Edits to an antibody Fv directed at a fungal BRCT domain-containing protein

The target was a BRCT domain-containing protein from Agaricales, possibly a single domain of it: MYLHFGGYKCTPEQIHALFKARGVELVEGWYTVLANRYLSKENLKARLRSYDYEGHHCFLIVTHKTTTDDSIPSRRGVSFEENDHARSIKAEMGLQDVEFVTTAVYV

The starting Fv, numbered sequentially along each chain, was: VH: QVQLQESGPGLVKPSETLSLTCTVSGGPILQLGYHLGWIRQPPGKGLEWIGSIDYSGYISYNPSLKSRVTISVDTSKNQFSLKMNSMTAADTAVYYCARGQEVDLFDDDLVDVPAFRYWGQGTLVTVSS VL: QSALTQPPSVSGAPGQRVAISCTGSSANTIGDFAVHWYQQLPRTAPKLLIYGTKRRPSGVPDRFSGSQSGTSASLVITGLQPEDEADYFCQSGDIELYAEVFGTGTKVTVL

The two are predicted to dock like this:
């Protein structure tokens, strides 16, 4: 089974600054927990997830998710477009200079 | 399939240091989305989290034990270790290593904490004079 | 250290329904956080039974279910069977302590 995510790719430094500007002090080792608590309390349909980009630890602010099973080959190329929901999160979080990407994780 | 095996002494004298090792097989010891933890259980009692290491190598400790606990990892041997100083009779317990998996809860609108899916068999450590 | 509160024991006859509560002491635990449940048979390691509050790992029967409301979570066993006699622990996080926390444990007895 594959999980497919669409969202905004951020460095750890960008994530720290982003949430600090919103009054959330992120603690190393607990970034996703603290960020997701904030996003949930603000009723934002977005979640912070750890992301590996070419061997570098990054984060993804996920705005889109879907699943595919191994028997659906046409879904191996799942790609999300930056839609109105993603643009709303982008504006709310101040992500104007941050790349929107699609990725997949096998589970 | 990932497997975990604890190893170390079953008997420790009061005031001495416990050293335990967990060997991970069937996968890399540090993997994105996974955590490794030490959890203990005194006889007839509940589970107590000792500490965990995340995929980036950051280590979190139970605040009540932090002053005498050290967790470390050796990626070349696929092992992580627990060292606990100043052992007392109250530290007699079964010690487990376990592998926690981050849970995707995007659709559930909940904050995740790692779920410990893989456990070692546990090793009884008795503190006795 | 913060622990999640569970009843010490519950019992039921075969085929009956039992429920186990798991209560956090503050909103920094169960409130916004998922709860995981573990089954522990005698002299064995805990086994993940429910994760993400309501999800079952492969191989766990659908007679086990979980739910959450407010600062409390519940594990329900329907159609209780003799092999369900075990200890059950909930688990969540505590963001005030930056710690993972387990419940106090509940022994299920099948009469």
């Amino acid at each position: 089974m594959y999980l497919h995510f669409g969202g905004y790719k951020c460095t750890p430094e960008q994530i720290h600054a982003l949430f600090k500007a919103r009054g959330v002090e992120l603690v190393e080792g607990w970034y996703t927990v603290l960020a997701n608590r904030y996003l949930s309390k603000e009723n934002l349909k977005a979640r912070l997830r750890s992301y590996d980009y070419e061997g570098h630890h990054c984060f993804l602010i996920v705005t889109h998710k879907t699943t595919t099973d191994d028997s659906i080959p046409s879904r191996r190329g799942v790609s999300f477009e930056e839609n109105d929901h993603a643009r709303s999160i982008k504006a709310e979080m101040g992500l104007q200079d941050v790349e929107f990407v699609t990725t997949a994780v096998y589970v | 399939q990932v497997q975990l095996q604890e190893s170390g002494p079953g008997l420790v004298k009061p005031s001495e240091t416990l050293s335990l090792t967990c060997t991970v097989s069937g996968g890399p010891i540090l993997q994105l989305g996974y955590h490794l933890g030490w959890i203990r259980q005194p006889p007839g009692k509940g589970l107590e989290w000792i500490g965990s290491i995340d995929y980036s190598g950051y280590i979190s400790y139970n605040p009540s034990l932090k002053s005498r606990v050290t967790i470390s990892v050796d990626t070349s041997k696929n092992q992580f270790s627990l060292k606990m100083n100043s052992m007392t009779a109250a530290d007699t317990a079964v010690y487990y290593c376990a592998r926690g998996q981050e849970v995707d809860l995007f659709d559930d609108d909940l904050v995740d904490v790692p779920a410990f899916r893989y456990w070692g068999q546990g090793t009884l450590v008795t503190v006795s004079s | 250290q913060s622990a999640l509160t569970q009843p010490p024991s519950v019992s039921g006859a075969p085929g009956q329904r039992v429920a186990i509560s798991c209560t956090g002491s503050s909103a920094n635990t169960i409130g916004d956080f998922a709860v995981h449940w573990y089954q522990q048979l005698p002299r064995t390691a805990p086994k993940l039974l429910i994760y993400g509050t309501k999800r079952r790992p492969s191989g766990v029967p659908d007679r086990f279910s979980g739910s959450q409301s407010g600062t409390s979570a519940s594990l329900v066993i329907t159609g209780l069977q003799p092999e369900d006699e075990a200890d059950y622990f909930c688990q969540s996080g505590d963001i005030e302590l930056y710690a993972e926390v387990f419940g106090t444990g509940t022994k299920v007895t099948v009469l």

All structures and binding effects described here were predicted by computation, and none is an experimental finding.

The first variant carried VH Tyr58Arg, replacing a CDR-H2 ring that lay against Glu28 and Gly29 of the target (residues without a VH or VL label are the target's throughout). Following this edit, the target was predicted to be bound about as well as by the starting Fv, which remained the working design. The arginine formed a salt bridge with Glu28 and a hydrogen bond to His57, gains perhaps offset by lost packing on Gly29.

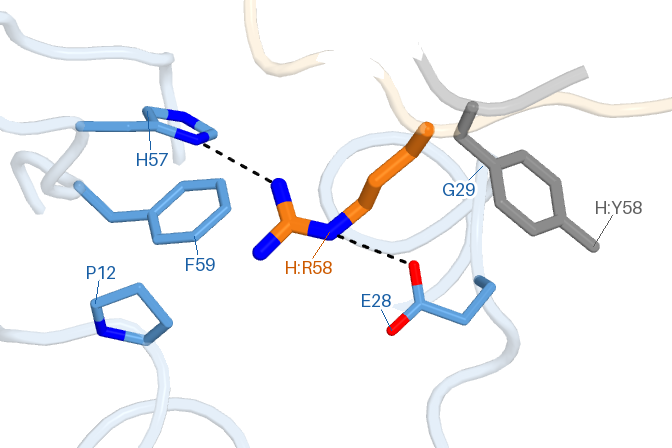
VH Tyr58Arg near Glu28, Gly29 and His57, with the old side chain in gray, the new one in orange and target residues in blue. Dashes in these pictures mark polar contacts in a single prediction; the text follows the consensus of the predictions, so the two can differ.

VH Asp112Ala removed a CDR-H3 carboxylate that only grazed Val33. For this variant, predicted binding was higher, and it became the working design. The alanine made equally little contact, but VH Val113 now met Trp30 and the backbone of VH Asp108 bonded to Arg47, while some contacts elsewhere lapsed. Shedding an unpaired charge may have let the loop settle more favorably.

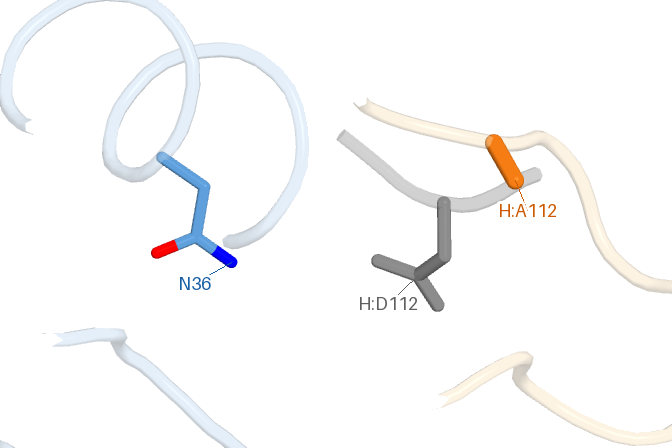
VH Asp112Ala beside Asn36.

VH Gly33Tyr + VH Ser56Arg changed a CDR-H1 glycine with no steady contact and a CDR-H2 serine resting on His57. The pair produced tighter modelled binding and was carried forward. The tyrosine packed against Arg49, Ser50 and Val105 and hydrogen-bonded to the Ser50 backbone, while the arginine kept His57 and paired with Glu28. Filling vacant space plausibly helped, although neither edit was tested alone.

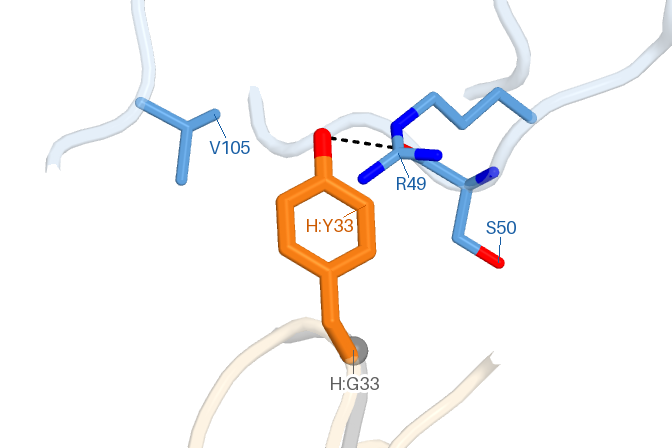
VH Gly33Tyr against Arg49, Ser50 and Val105.

VH Asp109Asn neutralized a CDR-H3 residue that had a salt bridge with Arg47 and a backbone hydrogen bond with Ser40. Its computed influence on binding was about neutral, and it was not kept. The amide hydrogen-bonded to both residues, apparently an adequate substitute for the charge.

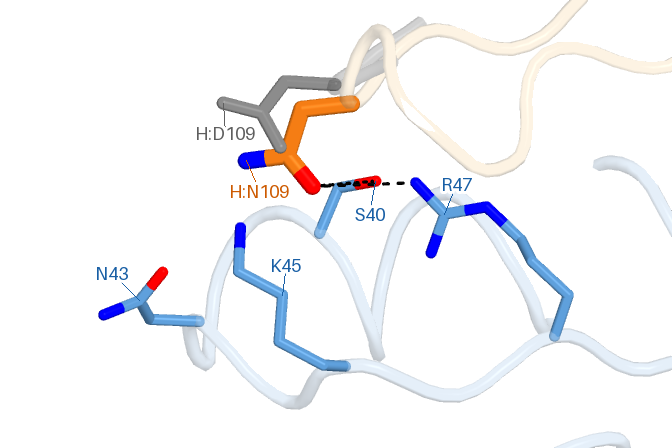
VH Asp109Asn near Ser40 and Arg47.

VH Asp109Tyr put a ring in place of the same partner of Ser40 and Arg47. In silico, affinity was on par with the working design, which stayed unchanged. The tyrosine retained the backbone bond and lay against Ser40 and Lys45, again suggesting that the salt bridge was replaceable.

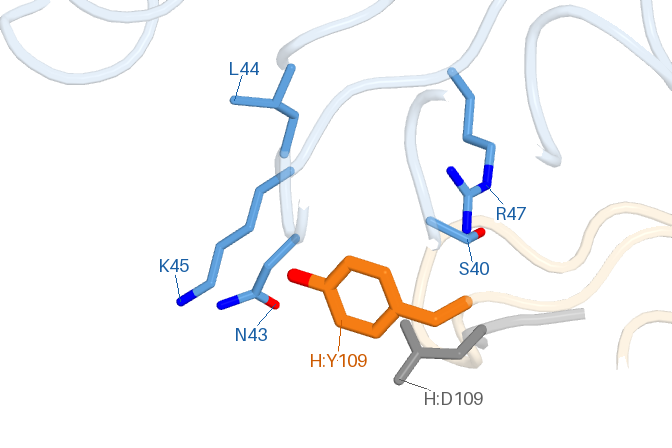
VH Asp109Tyr near Ser40, Lys45 and Arg47.

VH Arg56Tyr replaced the arginine that paired with Glu28 and leaned on His57. With this swap, the Fv was expected to bind much like the working design, so the arginine stayed. The ring contacted Ser50, His57 and Phe59 and bonded to the backbone of Tyr51 and Cys58. Neighboring VH Tyr55 lost its own contacts, so one tyrosine may simply have taken over from the other.

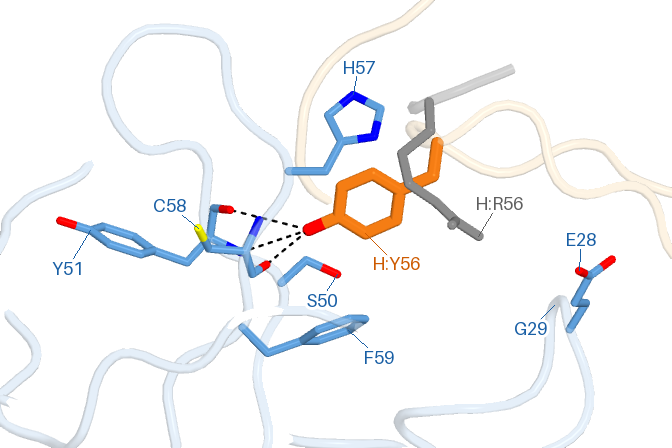
VH Arg56Tyr among Glu28, Ser50, Tyr51, His57, Cys58 and Phe59.

VH Asp107Gln + VL Ile95Tyr altered a CDR-H3 aspartate with no steady contact and a CDR-L3 isoleucine seated on Trp30, Val33 and Leu34. Following these edits, the target was predicted to be bound worse, and both were dropped. The glutamine found no partner, the tyrosine lay against Arg37 instead, and VH Val113 lost Trp30. Leaving the hydrophobic patch was the likelier cost, though the edits were not separated.

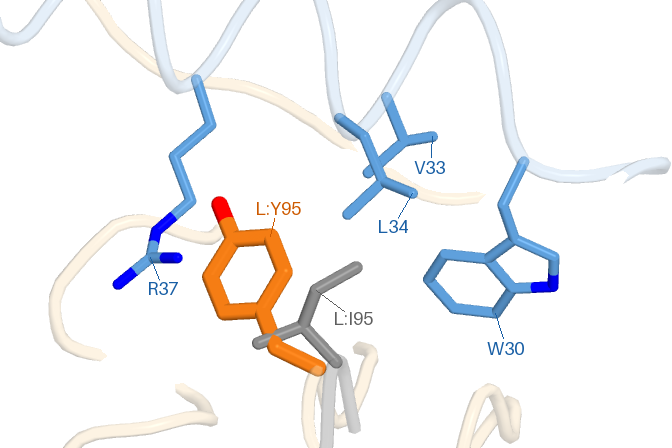
VL Ile95Tyr near Trp30, Val33, Leu34 and Arg37.

VH Tyr55Gln removed a CDR-H2 ring that packed on Ser50 and His57 and hydrogen-bonded to the latter. For this variant, modelled binding was roughly steady, and it was set aside. The glutamine bonded to Ser50 and VH Ser60 gained a bond to Trp30, so the tyrosine's contacts appeared dispensable.

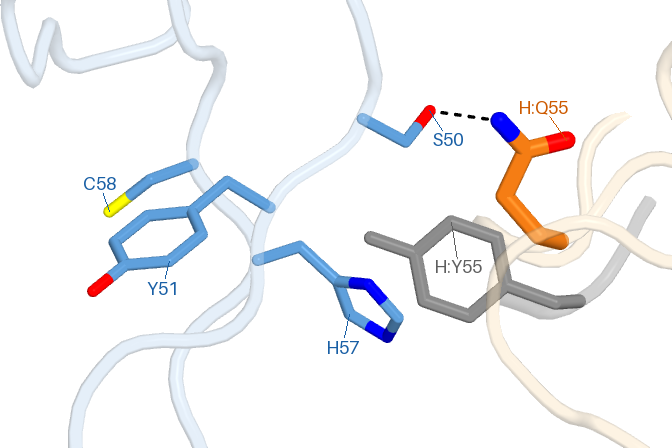
VH Tyr55Gln near Ser50 and His57.

VH Phe106Pro + VL Asp32Leu replaced a CDR-H3 ring lodged among Arg47, Val62, Thr63 and Lys65, and a CDR-L1 aspartate paired with Arg37 and Lys41. The result was far weaker predicted binding, and the pair was rejected. The proline scarcely reached Lys65, and the leucine touched Arg37 but could form no salt bridge. Lost packing, lost charge pairing and proline's backbone constraint could each have contributed.

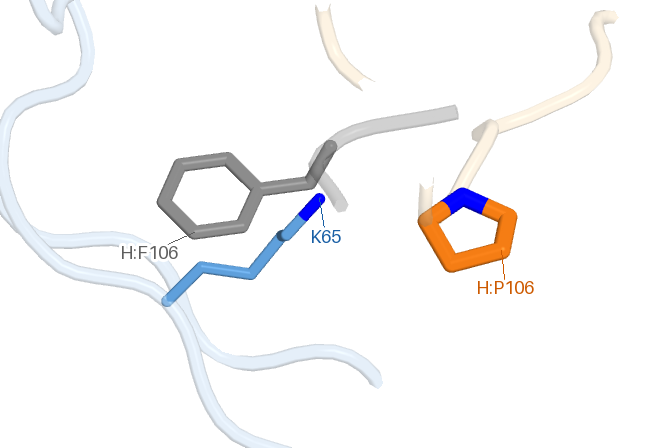
VH Phe106Pro near Lys65, with the earlier binder superposed on the new pose.

VL Glu100Met changed a CDR-L3 residue that just brushed Trp30. Its computed effect on binding was about neutral, and it was not adopted. The methionine came no more into contact, probably leaving its hydrophobic character unused.

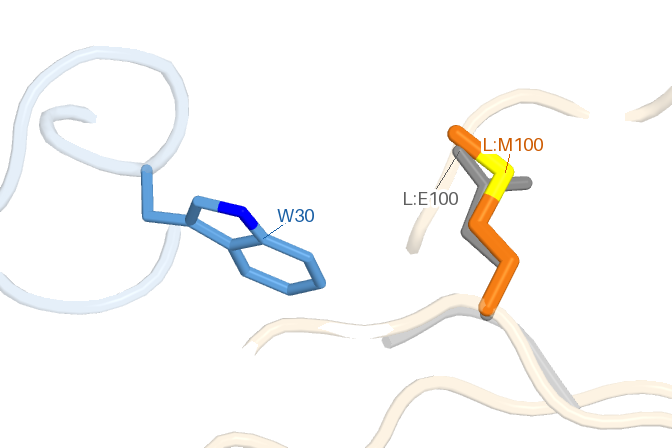
VL Glu100Met beside Trp30.

VH Asp108Gly removed the side chain of a CDR-H3 residue bonded to Arg47 through its backbone. In silico, affinity roughly matched that of the working design, which was retained. The bond survived, as expected for an interaction that needs no side chain.

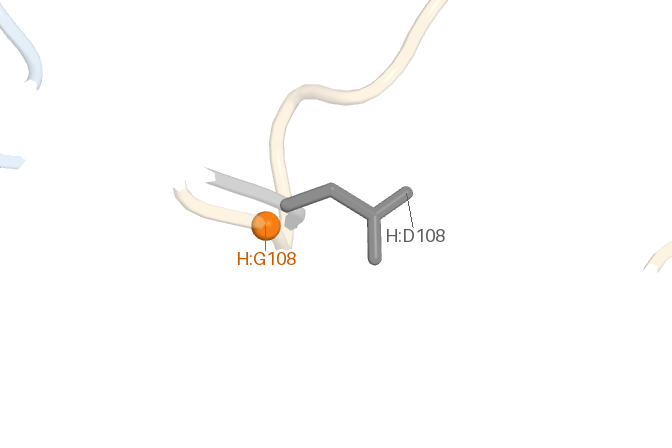
VH Asp108Gly, with no target residue close enough to be drawn.

VH Phe106Leu put a smaller aliphatic group in place of the ring among Arg47, Val62, Thr63 and Lys65. With this swap, the Fv ended up a weaker predicted binder, so the phenylalanine stayed. Leucine reached Arg47 and Lys65 but not Val62 or Thr63. As with proline, the site appeared underfilled, and here no second edit clouded the comparison.

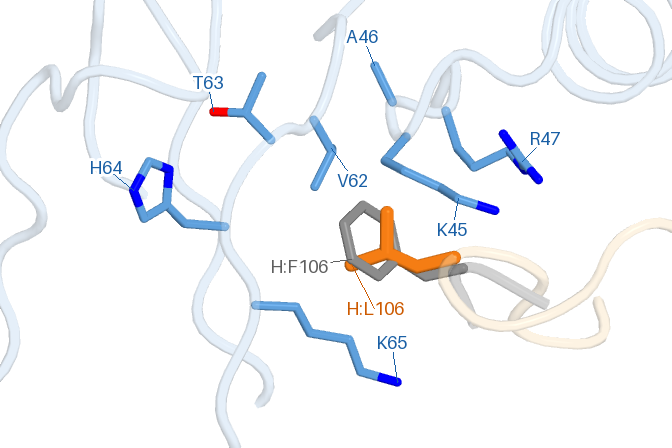
VH Phe106Leu near Arg47, Val62, Thr63 and Lys65.

VH Leu32Ile + VH Val113Leu reshaped a CDR-H1 residue lying on Ser50 and a CDR-H3 residue lying on Trp30. Following these edits, the target was expected to be bound worse, and neither was kept. The isoleucine added Tyr51 and Asp52 and the leucine still met Trp30, although VH Val111 lost Val33. The contacts did not clearly explain the decline or assign it to either edit.

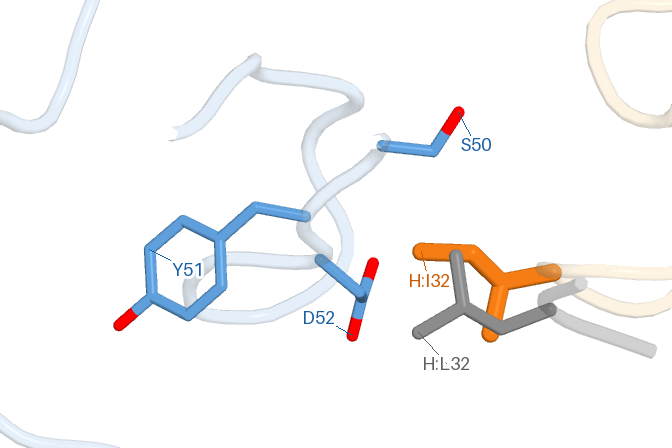
VH Leu32Ile near Ser50, Tyr51 and Asp52.

VH Asp108Tyr + VH Val113Ala changed the backbone partner of Arg47 and the valine against Trp30. For this variant, computed binding was lower, and it was discarded. The backbone bond persisted, but the alanine made no steady contact and VL Phe33 also lost Trp30. Poorer cover of the tryptophan was a plausible cause, though a cost from the tyrosine could not be excluded.

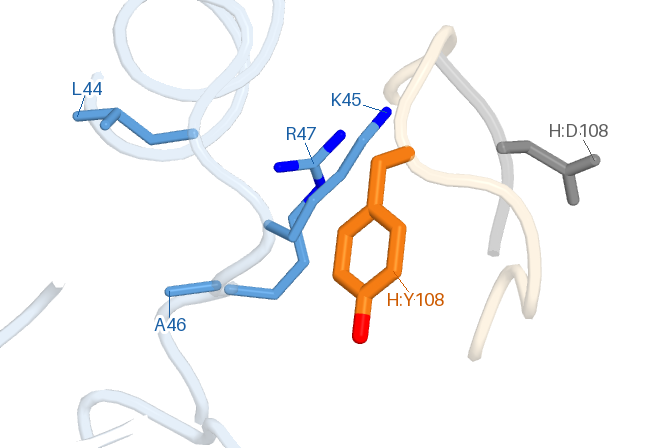
VH Asp108Tyr near Lys45, Ala46 and Arg47.

VH Arg56Met substituted an uncharged chain for the arginine that engaged Glu28 and His57. It produced essentially unaltered binding in the model and was not carried forward. Methionine packed against Pro12, His57 and Phe59, suggesting, as tyrosine had, that packing could stand in for the salt bridge.

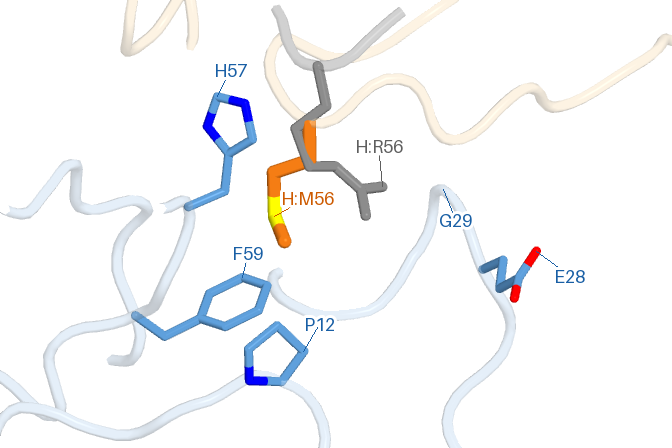
VH Arg56Met among Pro12, Glu28, His57 and Phe59.

VL Ile95Glu introduced a charge where isoleucine sat on Trp30, Val33 and Leu34. This edit strongly disfavored predicted binding and was rejected. The glutamate formed a salt bridge with Arg37 but, like the earlier tyrosine, left the hydrophobic patch. The ion pair apparently could not repay the lost nonpolar packing.

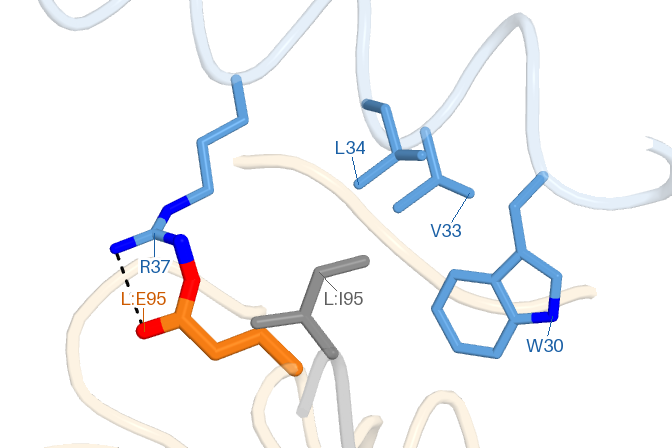
VL Ile95Glu near Trp30, Val33, Leu34 and Arg37.

VH Tyr55His placed a smaller ring where tyrosine contacted Ser50 and His57. In silico, affinity improved, and the variant became the working design. The histidine only skimmed Ser50, Asp52 and His57, while VH Leu32 gained Val105 and VH Phe106 lost Lys65. These contacts did not account for the gain, nor could reduced bulk alone, since glutamine had been neutral.

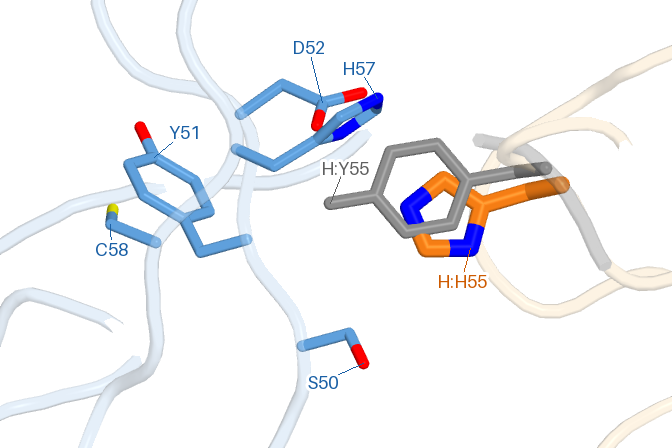
VH Tyr55His near Ser50, Asp52 and His57.

The best design overall thus carried VH Gly33Tyr + VH Tyr55His + VH Ser56Arg + VH Asp112Ala. It had a confidently modelled interface and was predicted to bind far better than the starting Fv.

Its sequence was: VH: QVQLQESGPGLVKPSETLSLTCTVSGGPILQLYYHLGWIRQPPGKGLEWIGSIDHRGYISYNPSLKSRVTISVDTSKNQFSLKMNSMTAADTAVYYCARGQEVDLFDDDLVAVPAFRYWGQGTLVTVSS VL: QSALTQPPSVSGAPGQRVAISCTGSSANTIGDFAVHWYQQLPRTAPKLLIYGTKRRPSGVPDRFSGSQSGTSASLVITGLQPEDEADYFCQSGDIELYAEVFGTGTKVTVL

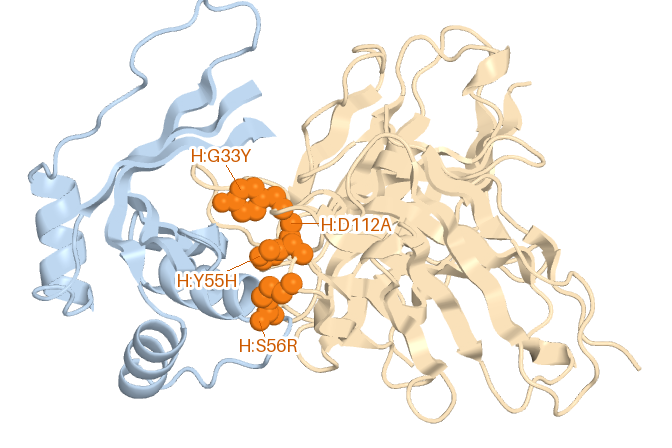
The final complex, with the target in pale blue, the binder in pale orange and side chains that differ from the start as orange spheres.

Taken together, the predictions favored nonpolar packing on this target, most clearly a branched hydrophobic side chain at VL 95 against Trp30 and Leu34, and an aromatic ring at VH 106 reaching Val62 and Thr63. Paired edits gave less direct support for valine at VH 113 on Trp30, tyrosine at VH 33 over Arg49, Ser50 and Val105, and aspartate at VL 32 facing Arg37 and Lys41. Alanine was preferred to aspartate at VH 112, and histidine to tyrosine at VH 55. VH 56, 58 and 109 tolerated exchanges between salt bridges and other contacts, and VH 108 needed only its backbone. The predictions argued against shrinking VH 106, uncovering Trp30, and above all trading the hydrophobic contact at VL 95 for a salt bridge.